# Side-chain choices in a minibinder against a methyltransferase DNA-binding domain protein

The chemical problem at this site was to cover exposed aromatic and aliphatic side chains while accommodating the lysines, arginines and polar backbone around them. The target was a methylated-DNA-[protein]-cysteine S-methyltransferase DNA binding domain-containing protein from Pseudomonadota, and the design was a 66-residue minibinder. All structures and outcomes here were computed, with each model judged at its interface, and none was measured.

Target sequence: MTNPDKPKVKKPTDWRKRFDKAKPPKTLILHTDFAGIKTGTTMYIGSPGSIANYISRIPAGEVRSIERMRNELARKNDAQATCPVTTAIYLKVVAEVALADLAEGKPSTGVVPFWRVIEPDSKIAKKLSCDSKVIEHCRILEQAGGA

Starting binder: NIKDPDEALAYFDFAIGKVEHIEDAEMFIFILKEYIEYGDGTPKNMRKAKRYLKKAEKRLEELKKQ

Modelled complex:
């Protein structure tokens, strides 16, 4: 008989390993149109780490669109654009690491605040390992506590 | 406008064979490897990504011989 008071046996999360194994950011010049970005554009490709750093600097109670995040990452890295494809991939990695940390009992102030970028009803949110209400709840708590 | 990595797979279906520059082929290979490693795709989409990766690697080798 399993005892419900006992911690469940869980496999280590692969998301932390995936985060830690990531390649460094880089910038390249497009010689073709790509993903809505024109030929001749310098394009920044971030990392889970660079995305996590950006998100962690968003003040509590504020939100940023993915488009604003991409534009600001590009500017910070002396590029004209940020790759939308790898940004979406790495944003999911960052969110899943934060969700694993929350599940392990870390406070929301100690995790990367992915709810400040990921909208509760977005396609990315629907693919996360959480109820969509988690994002909504985290945003409401920050607005109530913010100043 | 891509906000979901799986939307990018359809893009690669059109684009790989049309690549004319080594740097663009290398970019496609990099992004496909990141999708395979991190994208958490369905088995169907993972098979597609691996097929596209092989195609992009072949295209890179063709361009290097020019």
């Amino acid at each position: 008989m399993t005892n419900p008071d006992k911690p469940k046996v869980k496999k280590p999360t692969d998301w932390r390993k995936r985060f830690d194994k990531a390649k460094p950011p880089k910038t390249l010049i497009l010689h073709t149109d790509f993903a809505g970005i024109k030929t001749g554009t310098t394009m920044y490709i971030g990392s889970p780490g660079s995305i996590a750093n950006y998100i962690s600097r968003i003040p509590a109670g504020e939100v940023r669109s993915i488009e604003r995040m991409r534009n600001e990452l590009a500017r910070k890295n002396d590029a004209q654009a940020t790759c939308p494809v790898t940004t979406a991939i790495y944003l999911k990695v960052v969110a899943e690491v934060a969700l694993a940390d929350l599940a392990e009992g870390k406070p929301s102030t100690g995790v990367v605040p992915f709810w400040r970028v990921i909208e509760p009803d977005s396609k990315i949110a629907k693919k996360l390992s959480c109820d969509s209400k988690v994002i909504e709840h985290c945003r409401i708590l920050e607005q109530a506590g913010g100043a | 406008n891509i906000k979901d990595p799986d939307e990018a797979l359809a893009y690669f279906d059109f684009a790989i064979g049309k690549v004319e520059h080594i740097e663009d082929a290398e970019m496609f290979i990099f992004i496909l490897k990141e999708y395979i490693e991190y994208g958490d795709g369905t088995p169907k989409n993972m098979r597609k990504a691996k097929r596209y990766l092989k195609k992009a690697e072949k295209r890179l080798e063709e361009l290097k011989k020019q």

A script chose the substitutions, all in the binder. Each variant was made from and compared with the parent, meaning the best design so far.

## 1. p.His21Gln, p.Ile31Ser, p.Glu37Ile, p.Asp40Gln

In the starting binder, His21 lay against target His31, Ile31 covered target Phe34, Val85 and Thr86, Glu37 grazed target Arg18, and Asp40 paired with target Lys92. The predicted effect of replacing all four was strongly negative. The binder shifted, Ser31 hardly reached the surface, and Gln40 met target Trp15 without a salt bridge. Lost nonpolar coverage probably contributed, although no substitution was isolated.

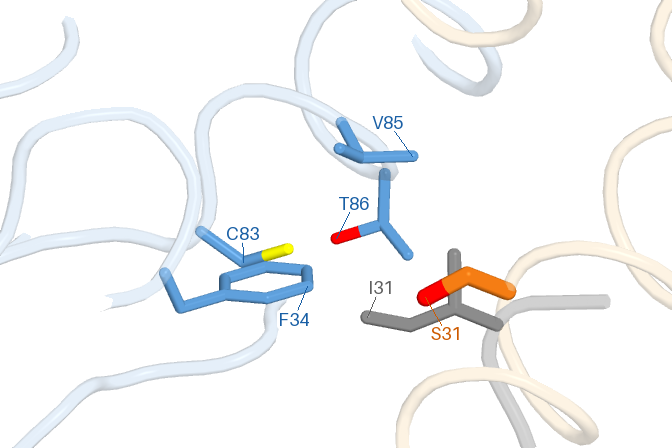
The p.Ile31Ser site, with the old side chain in gray, the new one in orange, and target Phe34, Cys83, Val85 and Thr86 in blue. Here and below, any dashes link polar atoms that lie close in one sampled model; only those that persist from model to model count as bonds in the text.

## 2. p.Lys3Gln, p.His21Val, p.Phe30Asp, p.Ile31Leu

Binder Lys3 formed a salt bridge with target Glu67, and Phe30 rested on target Lys23, Lys26 and Ile45; His21 and Ile31 sat as before. The variant underperformed in silico. In a shifted pose, Asp30 paired with both lysines and Leu31 touched target Phe34 and Cys83. The new ion pairs may not have repaid the lost packing.

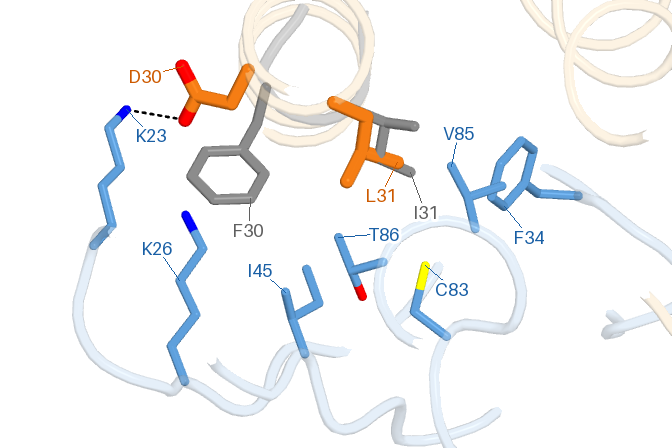
The p.Ile31Leu and p.Phe30Asp sites beside target Lys23, Lys26, Phe34 and Cys83.

## 3. p.Tyr11Trp, p.Met27Val, p.Glu34Tyr, p.Glu37Ala

Binder Tyr11 and Glu37 skimmed target Ala35 and Arg18, respectively. Met27 spanned target Leu28, Leu30 and Phe34, while binder Glu34 hydrogen-bonded to target Tyr90. The calculation strongly disfavored this set. The binder moved, and although both new aromatics found contacts, Val27 reached only target Leu28. Shortening the methionine was one plausible cost.

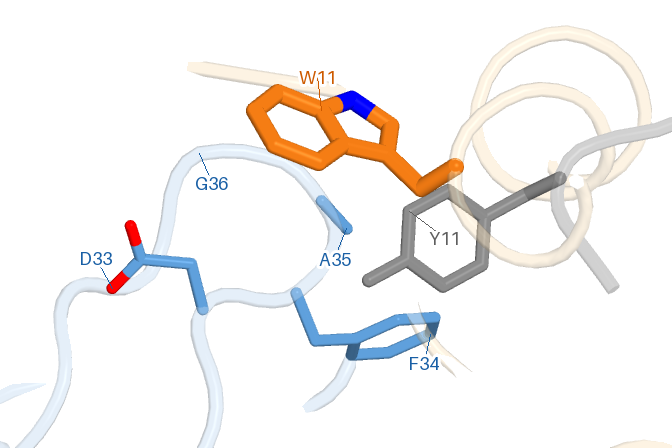
The p.Tyr11Trp site with target Phe34, Ala35 and Gly36.

## 4. p.Tyr11Trp

Here only Tyr11 changed, on the binder's first helix at the fringe of target Ala35. The substitution was predicted to be very harmful. Trp11 found no stable partner, and binder Lys3 lost its bridge to target Glu67. The larger ring may have fitted poorly, but the contacts did not explain so large a penalty.

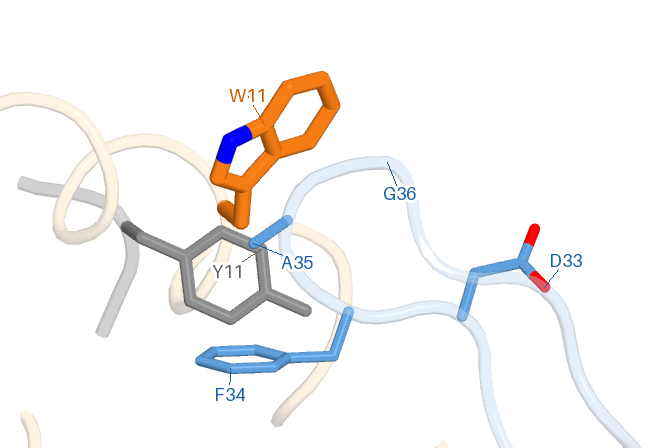
The lone p.Tyr11Trp substitution near target Asp33 through Gly36.

## 5. p.Asp6Tyr, p.Tyr11Met, p.His21Asn, p.Glu23Ile

Binder Asp6 paired with target Lys127, Tyr11 bordered target Ala35, and His21 and Glu23 both touched target His31. The predicted effect was negative. With the binder repositioned, Tyr6 lay against target Ala88 and Lys127, Met11 met target Ala35, and Ile23 had no lasting contact. Removing two carboxylates may have suited this basic site poorly.

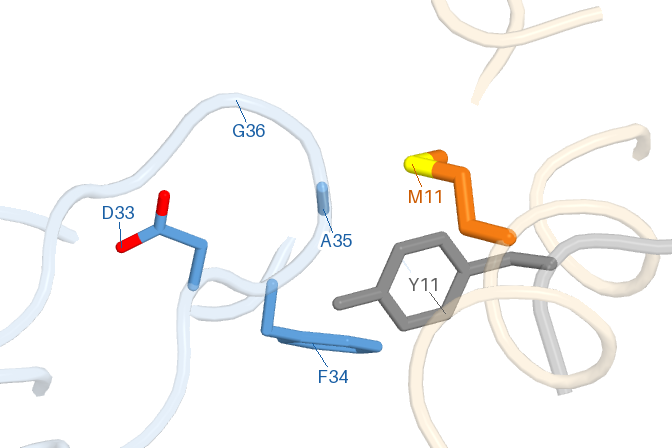
The p.Tyr11Met site facing target Asp33 through Gly36.

## 6. p.Lys3Gln, p.Glu7Ser, p.Phe28Leu, p.Ile31Val

Binder Lys3 and Glu7 bridged to target Glu67 and Lys123, respectively, while Phe28 and Ile31 shared target Phe34. This combination was disfavored by the calculation. The pose changed, Gln3 hydrogen-bonded to target Arg70 and Asn71, and Leu28 and Val31 settled on target Val85. Trimming two neighboring side chains together may have left target Phe34 less well covered.

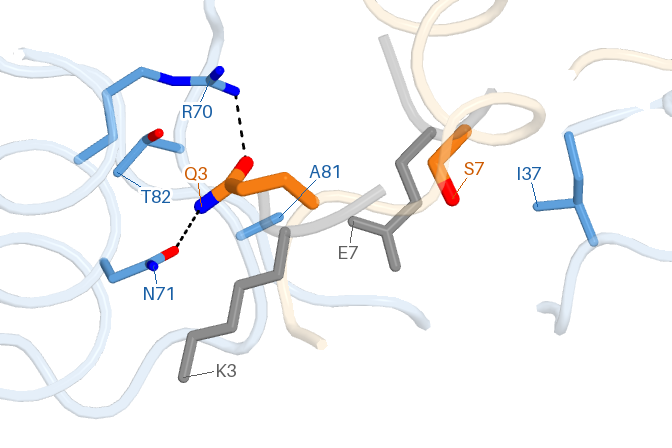
The p.Lys3Gln and p.Glu7Ser sites near target Ile37, Arg70 and Asn71, with the old binder overlaid on the new pose.

## 7. p.Lys3Glu

This substitution reversed the charge of Lys3, the partner of target Glu67 in the binder's N-terminal loop. The variant outperformed the starting design in silico and became the parent. Glu3 leaned on target Ile66, and binder Tyr35 gained contact with target Ile89. The old salt bridge was apparently dispensable; added packing or a better match to the site's positive charge could explain the gain.

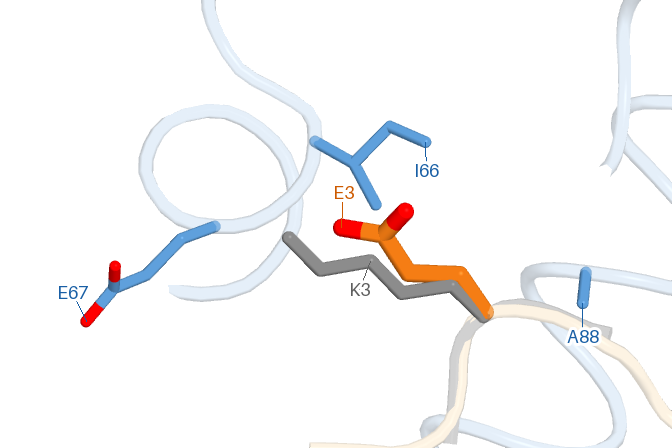
The p.Lys3Glu site with target Ile66, Glu67 and Ala88.

## 8. p.Tyr11Arg, p.Glu23Ile, p.Glu34Lys, p.Asp40His

In the new parent, Tyr11, Glu23 and Glu34 adjoined target Ala35, His31 and Tyr90, respectively, and Asp40 touched target Trp15 and paired with target Lys92. The variant underperformed by a wide margin in silico. Lys34 lost the hydrogen bond to target Tyr90, His40 lost the salt bridge, and binder Phe30 left target Lys26 and Ile45. Making the binder so much more positive probably worked against it.

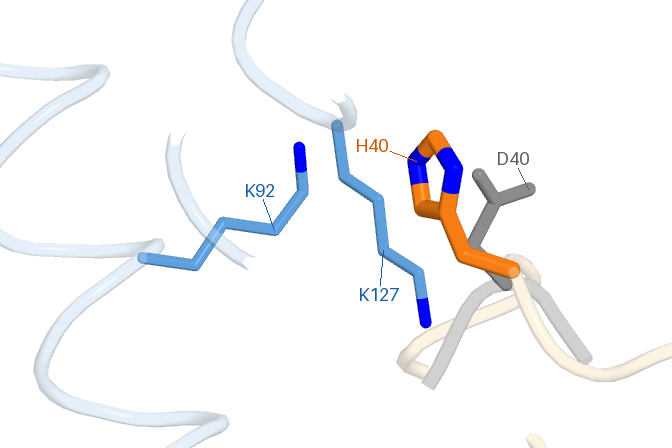
The p.Asp40His site near target Lys92 and Lys127, with the old binder superimposed on the new pose.

## 9. p.Asp24Gln

Asp24, on the binder's second helix, nestled against target His31 and Thr32 and hydrogen-bonded to their backbone. Its replacement was predicted to be harmful. Gln24 kept the hydrogen bonds but no longer packed against the histidine, suggesting that a short carboxylate fitted this loop better than a longer amide.

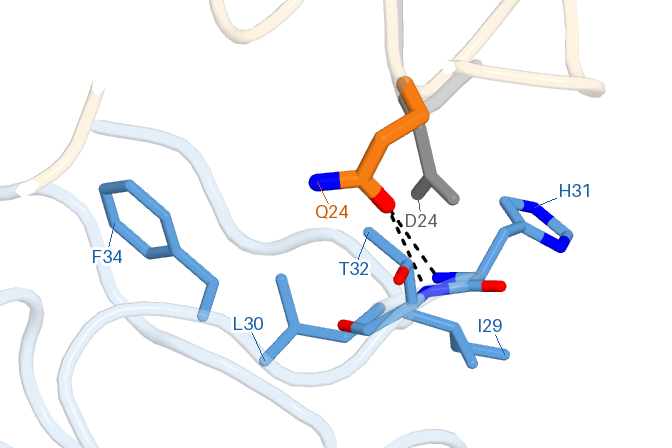
The p.Asp24Gln site beside target His31 and Thr32.

## 10. p.Ala8Thr

Ala8, on the binder's first helix, sat against target Val85. The calculation disfavored threonine there. Thr8 retained that contact, but distant binder Tyr38 lost its hydrogen bond to the target Arg18 backbone and its packing with target Tyr90 and Val93. The bulkier, branched residue may have subtly altered how the helices were seated.

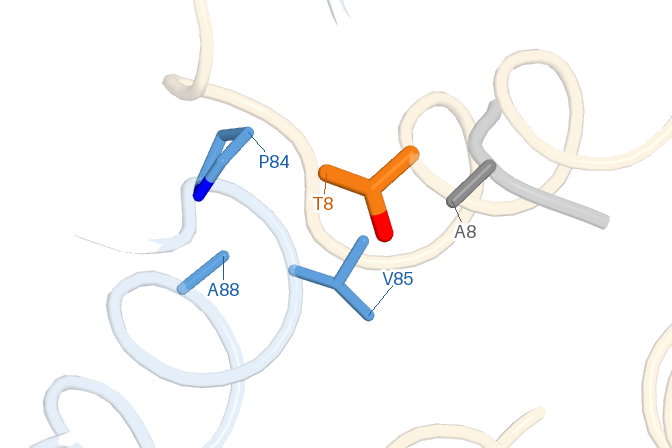
The p.Ala8Thr site with target Pro84, Val85 and Ala88.

## 11. p.Asp4Glu, p.Asp6Glu, p.Phe12Met, p.Glu34His

Binder Asp4 and Asp6 shared target Lys127, Phe12 touched target Phe34, and binder Glu34 bonded to target Tyr90. Together the substitutions had a large negative predicted effect. Both salt bridges survived and His34 still hydrogen-bonded to the tyrosine, but Met12 scarcely reached target Phe34. Lost aromatic packing was a possible cause, as was binder Ile31 parting from target Thr86.

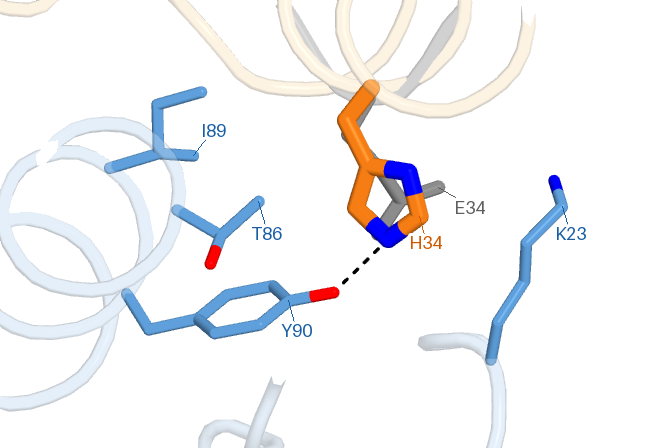
The p.Glu34His site among target Lys23, Thr86, Ile89 and Tyr90.

## 12. p.His21Lys

His21 lay in a binder loop against target His31. Lysine was predicted to be harmless but no real help, so the parent stayed. Lys21 kept the contact, although binder Glu23 and Tyr38 lost some of theirs. The position seemed tolerant, and losses at Tyr38 evidently did not always bring a penalty.

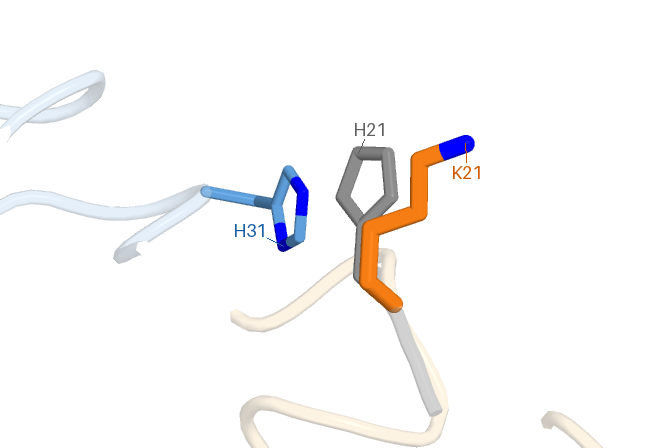
The p.His21Lys site next to target His31.

## 13. p.Phe30Gln

The ring of binder Phe30 lay across target Lys23, Lys26 and Ile45. Exchanging it for an amide had a negative predicted effect. Gln30 hydrogen-bonded to target Lys26 but gave up the packing. Lysines have long hydrocarbon stems, and this patch appeared to prefer a broad nonpolar face to a polar partner.

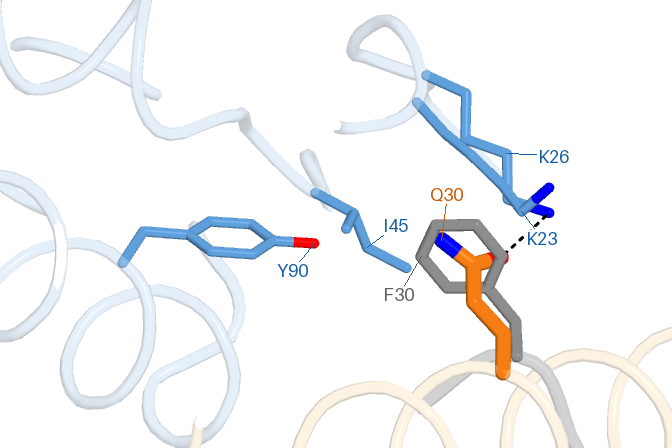
The p.Phe30Gln site with target Lys23, Lys26 and Ile45.

## 14. p.Asp4Tyr, p.Glu7Asp, p.Tyr11Phe, p.Phe30Leu

Binder Asp4 and Glu7 paired with target Lys127 and Lys123, respectively, Tyr11 brushed target Ala35, and Phe30 covered its lysine-lined patch. The set was heavily disfavored by the calculation. The binder shifted, Tyr4 met target Lys123, and Phe11 met target Phe34 and Ala35, but Asp7 and Leu30 held no steady contacts. Losing the salt bridges at binder positions 4, 6 and 7 likely compounded the loss of the Phe30 ring.

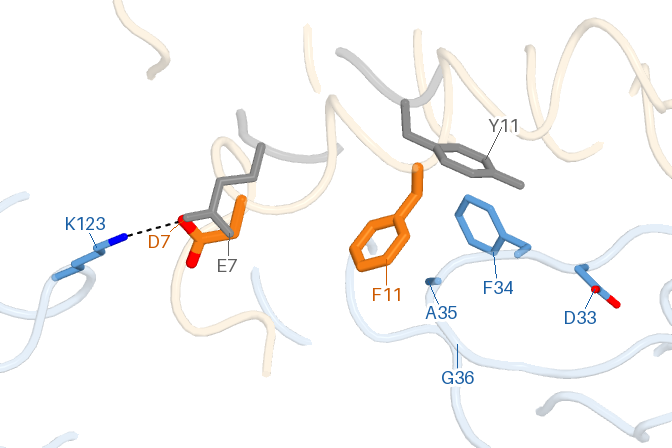
The p.Tyr11Phe and p.Glu7Asp sites with target Phe34, Ala35 and Lys123.

## 15. p.Glu7Asp, p.Ile31Val, p.Glu34Val, p.Lys44Glu

Binder Glu7 bridged to target Lys123, Ile31 covered target Phe34, Val85 and Thr86, and binder Glu34 bonded to target Tyr90. Lys44, on the binder's third helix, had no regular partner. The combination was predicted to be helpful and became the parent, retaining p.Lys3Glu.

Val31 kept the isoleucine's contacts, and Val34 packed against target Thr86, Ile89 and Tyr90. Asp7 only grazed its lysine, and Glu44 stayed off the interface. Broader nonpolar packing by Val34 was a plausible explanation, but the credit belonged to the set as a whole.

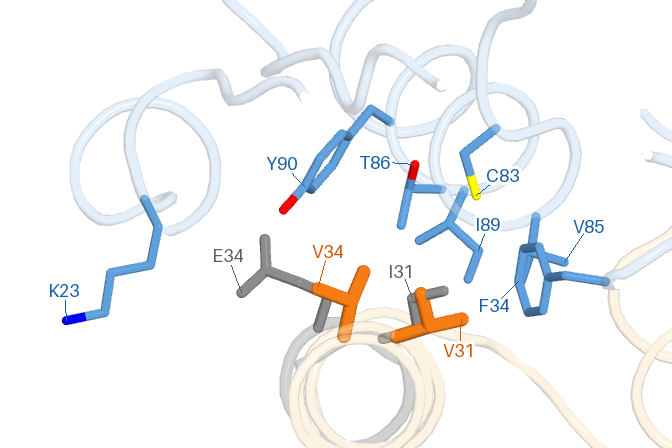
The p.Ile31Val and p.Glu34Val sites over target Phe34, Val85, Thr86, Ile89 and Tyr90.

## 16. p.Asp4Glu, p.Asp24Ala, p.Phe28Leu, p.Tyr35Lys

In this parent, Asp4 paired with target Lys123, Asp24 bonded to the backbone of target His31 and Thr32, Phe28 touched target Phe34, and Tyr35 touched target Ile89. In silico, the variant underperformed. Each new residue kept the same neighbors, but Glu4 made no salt bridge and Ala24 no hydrogen bonds. Those polar losses probably contributed.

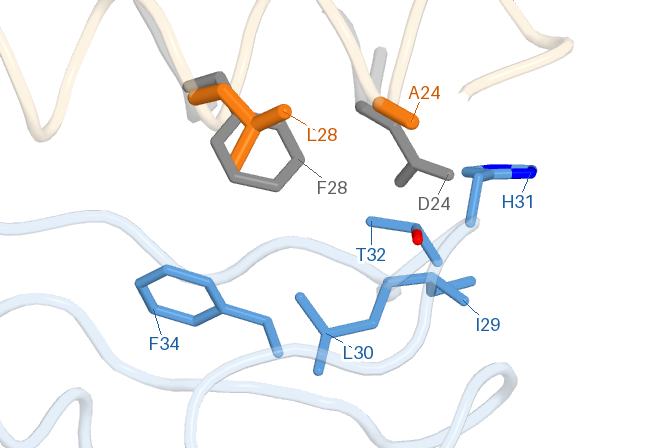
The p.Asp24Ala and p.Phe28Leu sites beside target His31, Thr32 and Phe34.

## 17. p.Asn1Leu, p.Glu3Gln, p.Asp24Glu, p.Tyr38Phe

Binder Asn1 skimmed target Glu67 and Arg70, Glu3 touched target Ile66, and Asp24 held the target loop. The side chain of binder Tyr38 hydrogen-bonded to the backbone of target Arg18 and Ala22. These substitutions were predicted to be harmful overall. Leu1 gained packing and Glu24 kept the backbone bonds, but Phe38 lacked the hydroxyl's bonds, and binder Met27 and Val31 left target Phe34. Either loss may have mattered.

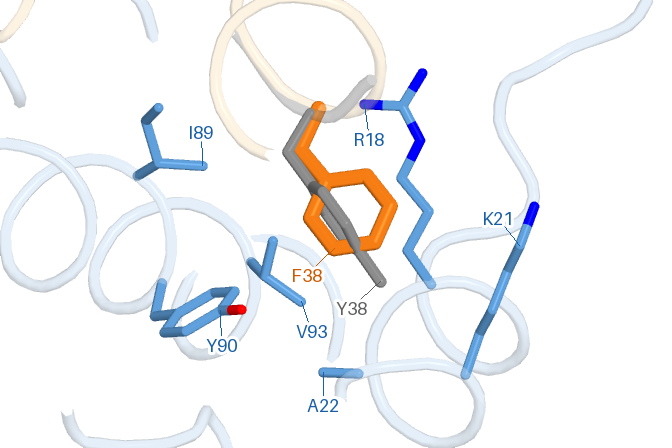
The p.Tyr38Phe site among target Arg18, Ala22, Ile89 and Tyr90.

## The resulting design and the target's preferences

Variant 15 was the best design by calculation, carrying p.Lys3Glu, p.Glu7Asp, p.Ile31Val, p.Glu34Val and p.Lys44Glu.

Final binder: NIEDPDDALAYFDFAIGKVEHIEDAEMFIFVLKVYIEYGDGTPENMRKAKRYLKKAEKRLEELKKQ

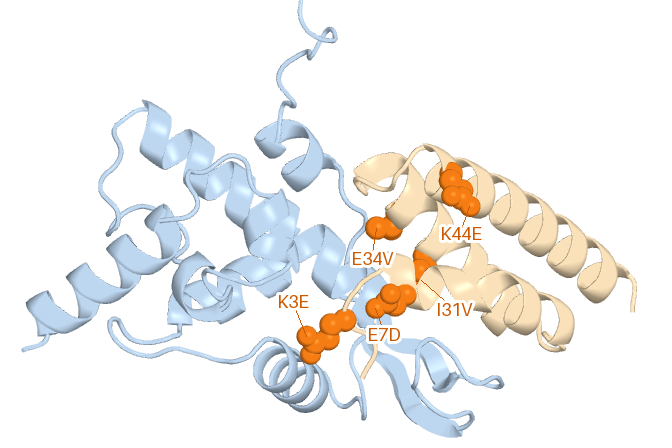
The whole final complex, with the target in pale blue, the binder in pale orange, and side chains that differ from the start as orange spheres.

The predictions favored a largely nonpolar face on the binder's second helix. Binder Met27, Phe28 and Val31, joined by Phe12 from the first helix, surrounded target Phe34, while binder Pro5, Val34, Tyr35 and Tyr38 gathered around target Ile89. Single substitutions gave the clearest support for an aromatic ring at binder position 30, a short carboxylate at 24, a small residue at 8 and glutamate over lysine at 3. Position 21 accepted histidine or lysine. Support for valines at 31 and 34, the hydroxyl at 38, and acids at 4 and 40 facing target Lys123 and Lys92 came only from combinations.

The calculations disfavored tryptophan at binder position 11, along with sets that added much positive charge, thinned the packing around target Phe34, or put tyrosine, histidine or lysine at binder position 34. At position 30, they favored keeping the ring's packing over trading it for a hydrogen bond or salt bridge.